Our starting design is an 81-residue minibinder that lies against its target, a DUF3969 family protein from Lachnospiraceae, mainly through its strands.

Target sequence: MLLNKREGKNMKIEQVNFRKKSSDEKILLLMIVGALTALRERKVSVDEMSYFLFHPGMISKLKQKHCRKEILRIVREGCELEDIEDLVPEALPEAVDELYRRAMKLLGEMEEEKRHVWVKIKK

Starting design: MSYLLRYELKLPGGYIATVAFHDNRVRVKVYNEDDNESRWMTIPRPPALVKAQVLEIVREALKKFGLPEDFDEENLKRLSS

The predicted pose of the binder on its target:
């Protein structure tokens, strides 16, 4: 039996202003698609993505921001990937692909953003 | 589409336990939403058929993790993902 631990205190989410809900949700969804693409292409690990995006604290924060339920479900299921990798590793590629397709479908349904700069890097 | 049988239990102190079953294995994860800290273990167990079995697994994990074991058993819920 292995006891495992993930340290969470060294990471903070500071990049995106979620006050403009629709643009914030699209930025988040683009990050989700990027993470899932990188997982599909084996450029990142499930563990690394659990520090980036697919962790339970993200779910809690997005609920507080009233993020749409479809995005919350994708993030929750993304948090399940580590369980799938551990328990049913042969299902991992299909699980990643299914989330990717849902994320892409949702992204395609979102309205085009107004012509403005959405993301800035803080000095 | 669900790949695993899953349960969730809210614990004191902002902790949440999740229990995921497949075949004869269970993965128990306990995390704290405030600091994104998590701990888990994977052990041989058949899928739980009743609430008491799931709660026993959670208590075993909490003991191993050195976390408080006093929780409201009525907080246990099955996830439908």
């Amino acid at each position: 039996m292995l006891l495992n631990k993930r340290e969470g205190k060294n990471m903070k989410i500071e990049q995106v202003n979620f006050r403009k809900k629709s643009s914030d949700e699209k930025i988040l969804l683009l990050m989700i698609v990027g993470a899932l693409t990188a997982l599909r292409e084996r450029k990142v690990s499930v563990d690394e993505m659990s520090y980036f995006l697919f962790h339970p604290g993200m779910i809690s924060k997005l609920k507080q921001k009233h993020c749409r339920k479809e995005i919350l479900r994708i993030v929750r299921e993304g948090c399940e990937l580590e369980d799938i990798e551990d328990l049913v590793p042969e299902a991992l590629p299909e699980a990643v692909d299914e989330l990717y397709r849902r994320a892409m479908k949702l992204l395609g349904e979102m309205e085009e953003e107004k012509r403005h700069v959405w993301v800035k890097i803080k000095k | 589409m669900s790949y695993l049988l899953r349960y969730e239990l809210k614990l004191p102190g902002g902790y949440i336990a999740t229990v995921a079953f497949h075949d004869n294995r269970v993965r128990v994860k306990v995390y704290n939403e405030d600091d994104n800290e998590s701990r888990w273990m994977t052990i041989p167990r058949p899928p739980a058929l009743v609430k008491a079995q799931v709660l026993e697994i959670v208590r075993e994990a909490l003991k191993k993790f050195g976390l408080p074991e006093d929780f409201d058993e009525e907080n246990l819920k099955r996830l439908s993902s």

The binder's R6, R25, R27 and K29 face an acidic helical stretch of the target: E80, E82, D83 and D86. Nearby, binder Y3, L4 and H22 cover a nonpolar patch around target I84, L87 and V88, while the binder's fourth strand pairs with the target's N-terminal segment.

Every structure and binding outcome here comes from a prediction model, and none from an assay. Each step substitutes binder residues in the best design so far, which we call the reference.

## Step 1: T42F

We begin with T42, which rests against target D86 and hydrogen bonds to it. Phenylalanine here is predicted to weaken binding sharply, and the model cannot place the binder reliably. The ring probably brings too much bulk beside the aspartate, with no hydrogen bond to offer.

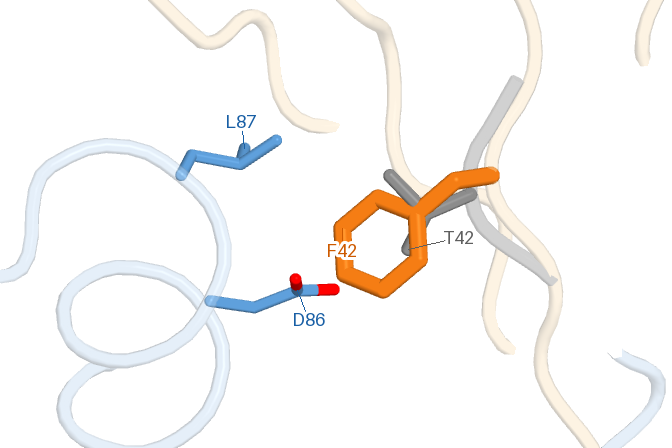
T42F near target D86 and L87, laid onto the reference pose, with the old side chain gray, the new one orange and target residues blue. Each close-up shows one of several predicted models, with close polar atoms joined by dashes; the text goes by what most predictions agree on, which may be fewer bonds.

## Step 2: Y3L+R25M+K29R+D35N

Y3 touches target I84, A91 and A95. R25 forms a salt bridge with target D86, K29 with E82 and D83, and D35 grazes G8. Predicted affinity is far lower, with no trustworthy placement. Losing the charge of R25 could matter, but these changes cannot be separated.

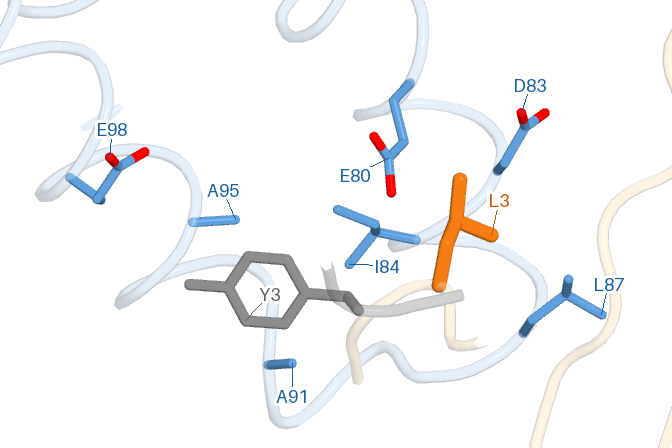
Y3L on the reference pose, near target I84, A91 and A95.

## Step 3: D35Q

Now D35, with its faint contact to target G8, changes alone. The variant underperforms in silico. Q35 makes no lasting contact, and binder E33 loses its hydrogen bond to target S60. These small differences do not clearly explain the drop.

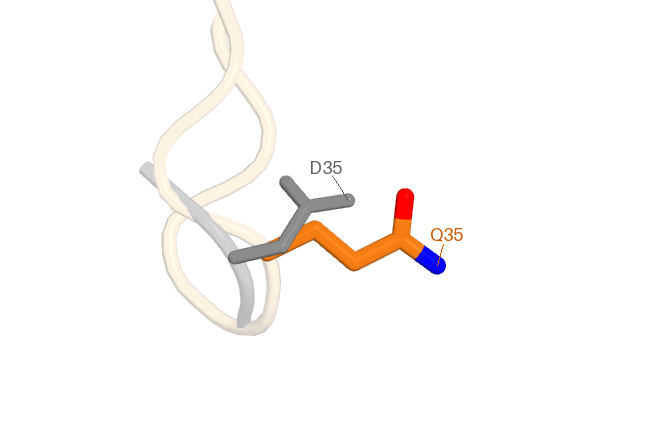
D35Q, with the old binder laid onto the new pose and no target residue close enough to draw.

## Step 4: Y3W+N36E+F65Y

Y3 sits on the nonpolar patch, N36 hydrogen bonds to target H55 and the G57 backbone, and F65 touches target L3. Together the substitutions are predicted to weaken binding greatly, leaving the pose uncertain. Larger rings may fit poorly, or glutamate may fail because it cannot donate hydrogen bonds as asparagine does.

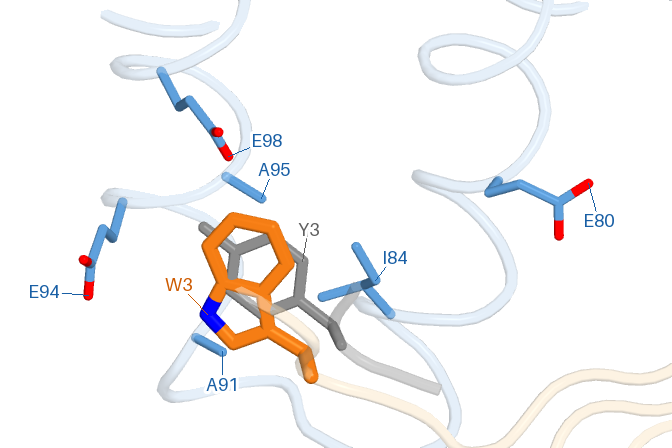
Y3W beside target I84, A91, A95 and E98.

## Step 5: D35L+E37R+K64R

D35 brushes target G8, E37 forms a salt bridge with target K5, and K64 leans on target L3. This combination underperforms badly in silico and finds no dependable position. Reversing a charge beside a target lysine is one plausible cause.

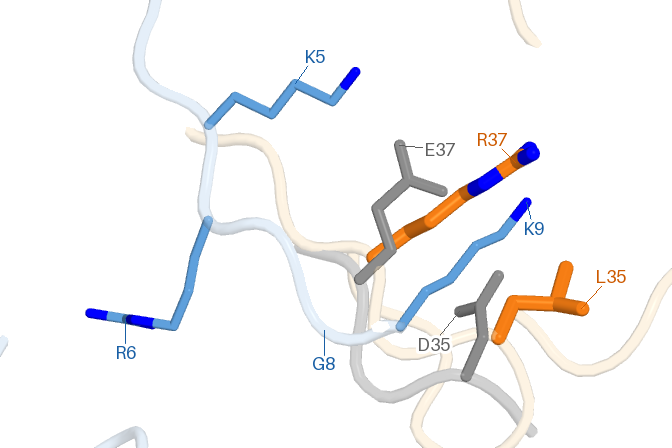
E37R and D35L on the reference pose, near target K5, R6, G8 and K9.

## Step 6: I16V

I16, on the second strand, has no regular contact with the target. Predicted affinity is essentially unchanged, and we keep the reference. V16 also stays clear of the target. The bond from binder E33 to target S60 disappears again, this time without apparent cost, suggesting that it contributes little.

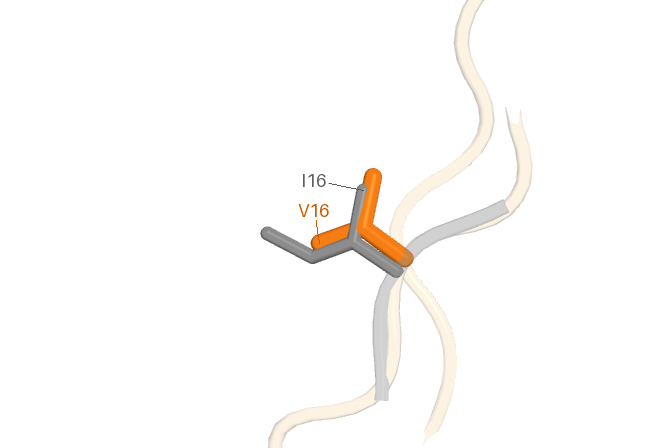
I16V, with no target residue close enough to draw.

## Step 7: L4V+N36S+R39K

L4 nestles against target D83, I84 and L87. N36 bonds to target H55 and G57, and R39 lies near the like-charged target K5. Here predicted affinity is much lower, and the docking is unresolved. Each replacement is shorter, so lost reach is a possible explanation.

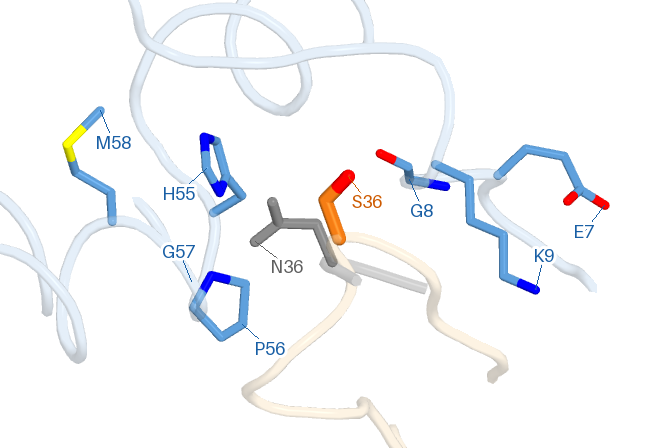
N36S on the reference pose, near target G8, H55 and G57.

## Step 8: Y3L

This time Y3, which spans target I84, A91 and A95, changes by itself. Leucine is predicted to weaken binding. It keeps I84 but loses both alanines, and binder K29 gives up its salt bridge to target D83. The smaller side chain probably covers too little of the patch. The drop is milder than in step 2, so the other substitutions there likely added to the damage.

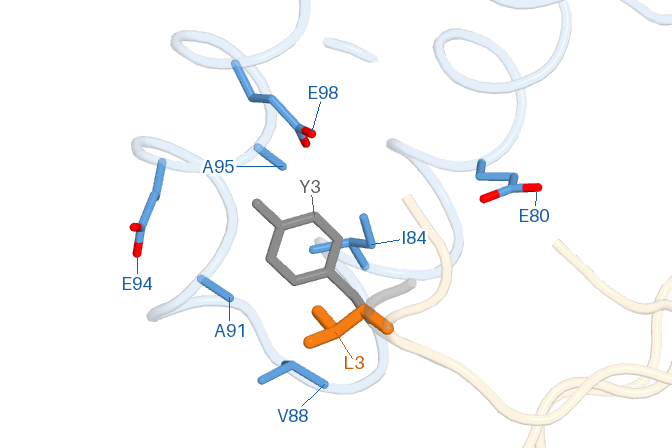
Y3L beside target I84, V88, A91 and A95.

## Step 9: Y3I+L4I+E33R+R39N

Y3 and L4 share the nonpolar patch around target I84, E33 bonds to target S60, and R39 neighbors target K5. The variant falls far below the reference in predicted affinity, with no clear binding position. Isoleucine branches close to the backbone and may cover the patch poorly, though any of these changes could contribute.

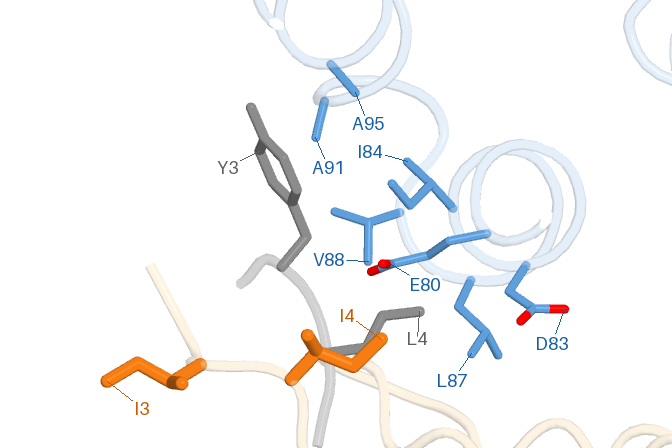
L4I and Y3I on the reference pose, near target D83, I84, L87 and A91.

## Step 10: K29P+Y31F+E33A

K29 pairs with target E82 and D83, Y31 rests on target P56, and E33 bonds to target S60. In silico, this design underperforms by a wide margin, and its placement is unreliable. Proline removes a charge and tends to disrupt strands, but it need not be the only cause.

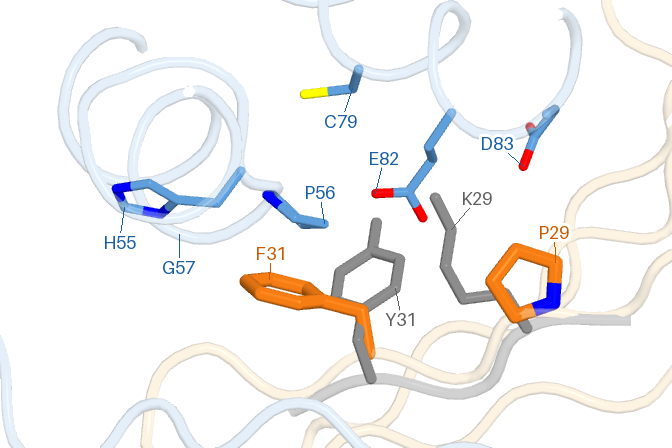
K29P and Y31F on the reference pose, near target P56, E82 and D83.

## Step 11: Y3M+L4E+Y31H

We return to Y3 and L4, on the patch around target I84, and to Y31, on target P56. The set is predicted to weaken binding severely, and no convincing complex emerges. Glutamate at position 4 would put a negative charge beside target D83 and nonpolar side chains, a likely mismatch.

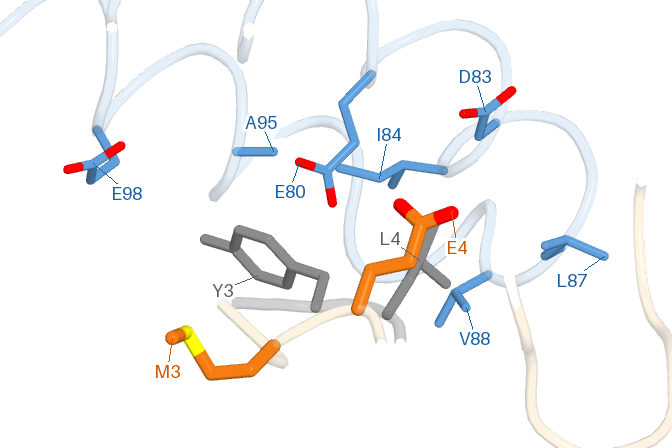
Y3M and L4E on the reference pose, near target D83, I84, L87 and A95.

## Step 12: S2P+T42V+S81N

Neither S2 nor S81 holds on to the target, while T42 hydrogen bonds to target D86. Predicted affinity is higher, and this becomes the reference.

P2 settles on target I84 and A91, as binder Y3 loses A91 and A95. Binder M1 gains a backbone hydrogen bond to target E98, and R25 gains one to the backbone of target L87. V42 still touches D86 without bonding to it, and N81 stays away. Proline may stiffen the terminus while covering the patch, though its share is not isolated. Valine's tolerance suggests that size was the trouble in step 1.

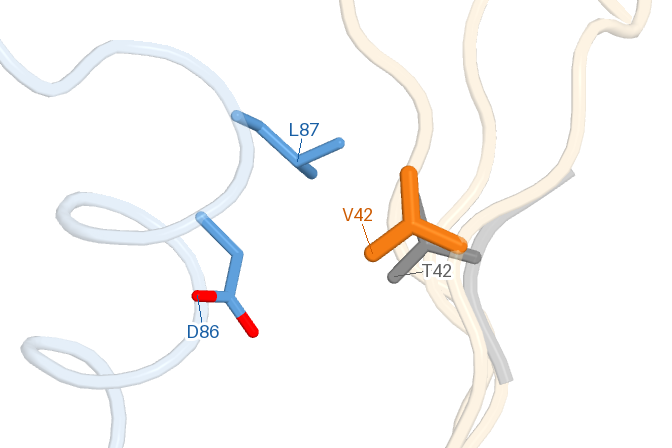
T42V beside target D86 and L87.

## Step 13: M1S+Y31F+W40S+K64R

Binder M1 now lies along target E77, I84, A95, E98 and L99. Y31 touches target P56, W40 pairs with the backbone of target N4 and covers K5 and R6, and K64 touches the target's own M1. The variant strongly underperforms in silico.

The binder shifts. S1 hydrogen bonds to target E80, F31 stays on P56, S40 and R64 lose contact, and P2 leaves the patch. Lost nonpolar coverage may contribute, but no single substitution can be blamed.

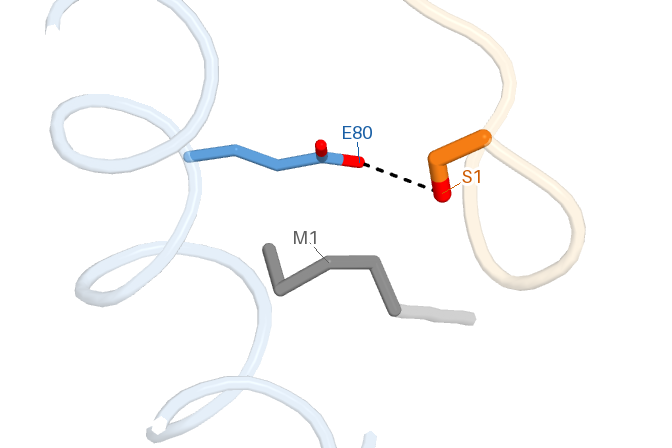
M1S near target E80, with the old binder laid onto the new pose.

## Step 14: Y15R

Y15 lies on the second strand, without a persistent target contact. Arginine is predicted to strengthen binding, so we carry it forward. R15 does not engage the target either, although binder D35 now sits against target G8. Extra positive charge might suit the acidic site, but the contacts leave the gain largely unexplained.

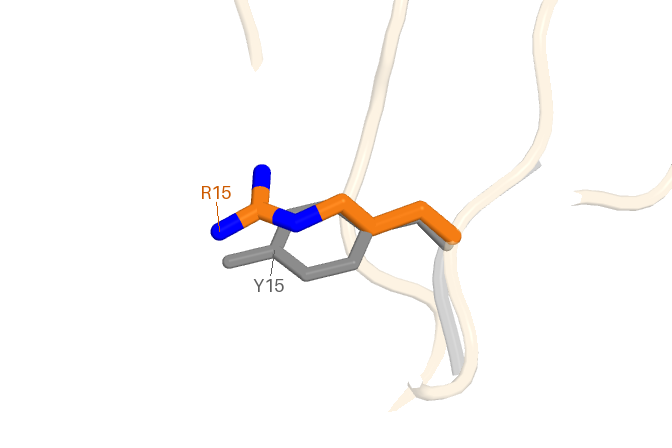
Y15R, with no target residue close enough to draw.

## Step 15: R27M

R27 forms salt bridges with target E82, D83 and D86 and also touches L87. With methionine, predicted affinity is drastically lower and the binder has no well-defined position. Methionine keeps much of the length but none of the charge, which points to this arginine as an electrostatic anchor.

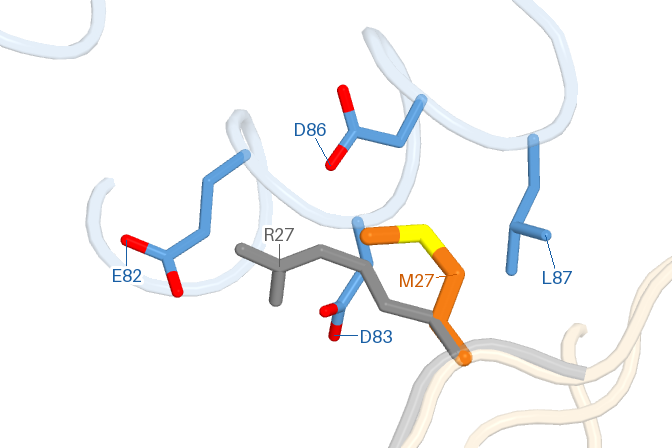
R27M on the reference pose, among target E82, D83, D86 and L87.

## Step 16: K29H+D35L+R39W

K29 pairs with target E82. D35 touches target G8 and bonds backbone to backbone with K9, and R39 skims target N4 and K5. The outcome is a steep fall in predicted affinity, with the pose in doubt. Histidine, shorter and mostly neutral, would probably lose the salt bridge, though the other changes may matter too.

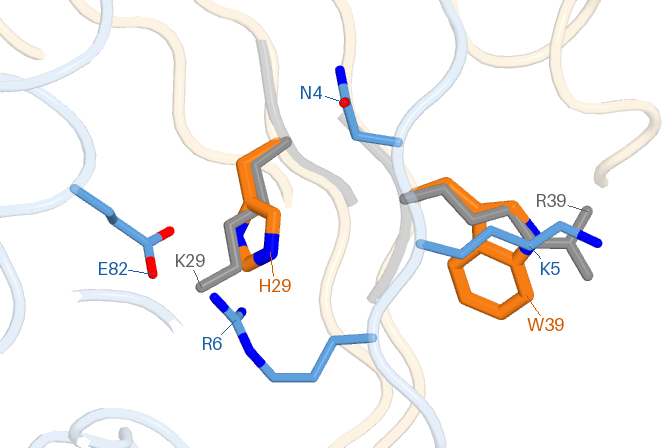
K29H and R39W on the reference pose, near target N4, K5, R6 and E82.

## Step 17: Y31F

Y31 rests on target P56, and this substitution removes only its hydroxyl. That is predicted to weaken binding greatly. F31 touches target H55 and P56, but the binder shifts, and its S38 loses backbone pairing with target R6 while bonding to target Y51.

The hydroxyl seems to matter, although it shows no hydrogen bond to the target in the reference, so the contacts do not say why. This substitution may also have hurt steps 10 and 13.

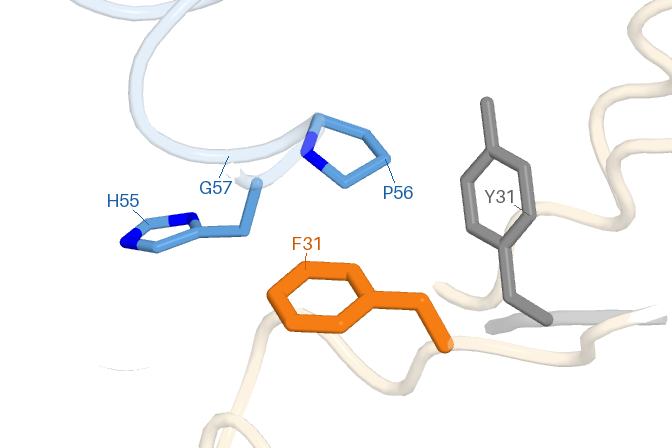
Y31F beside target H55, P56 and G57.

## Step 18: D23G+D35T+W40A+M41F

D23 stands clear of the target, and D35 contacts target G8 and K9. W40 lies along target N4, K5 and R6, and M41 touches target M1 and L3. This design outperforms the reference in silico and replaces it.

The pose shifts. G23, A40 and F41 make no sustained contact, T35 just reaches target Y51, and the pairing with the target's N-terminal segment is gone. Binder Y31 now hydrogen bonds to target H55 and the G57 backbone. Releasing that segment may allow a better fit around H55, but the credit belongs to the whole set.

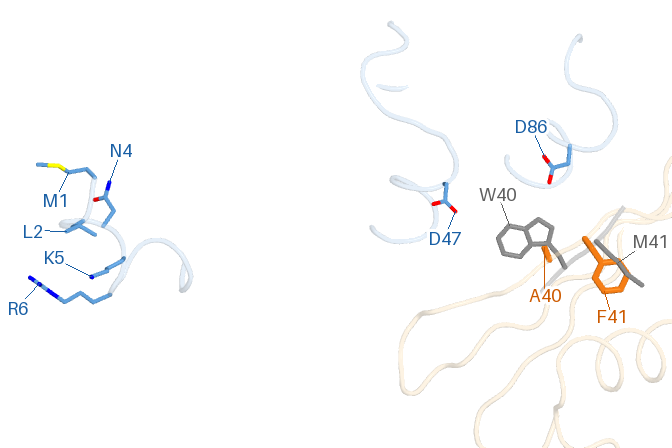
W40A and M41F, with target M1, N4, K5, R6 and D86 among the residues drawn.

## What the target wants

The best design overall comes from step 18 and carries S2P+Y15R+D23G+D35T+W40A+M41F+T42V+S81N. Its predicted affinity is far higher than at the start, and its interface is modelled with confidence.

Final design: MPYLLRYELKLPGGRIATVAFHGNRVRVKVYNEDTNESRAFVIPRPPALVKAQVLEIVREALKKFGLPEDFDEENLKRLSN

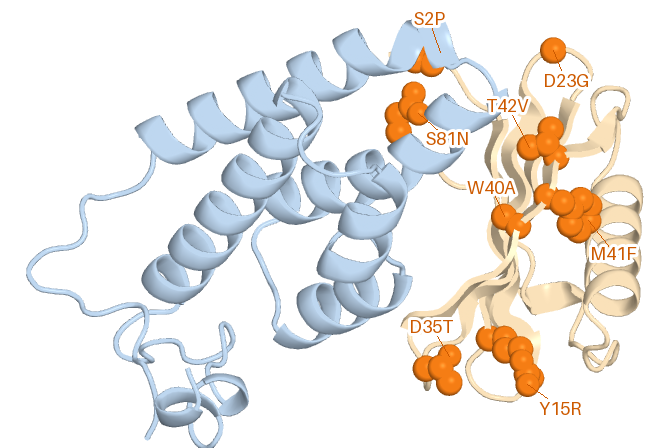
The final complex, with the target pale blue, the binder pale orange and side chains that differ from the start as orange spheres.

Above all, the predictions favor long, positive side chains facing target E80, E82, D83 and D86. Binder R27 has the most direct support, with R6 and K29 adding salt bridges and R25 bonding to the target backbone.

They also favor nonpolar cover for target I84, L87, V88, A91 and A95, supplied by binder M1, P2, H22 and a compact V42, with L4 alongside on target D83. Around target Y51, H55 and G57, they favor hydrogen-bonding side chains: N36 and especially Y31. Pairing with the target's N-terminal segment appears dispensable.

The changes to avoid, on these predictions, are removing the charge at position 27, removing the hydroxyl at 31 and placing a bulky ring at 42. In the starting design, leucine at 3 and glutamine at 35 are also disfavored.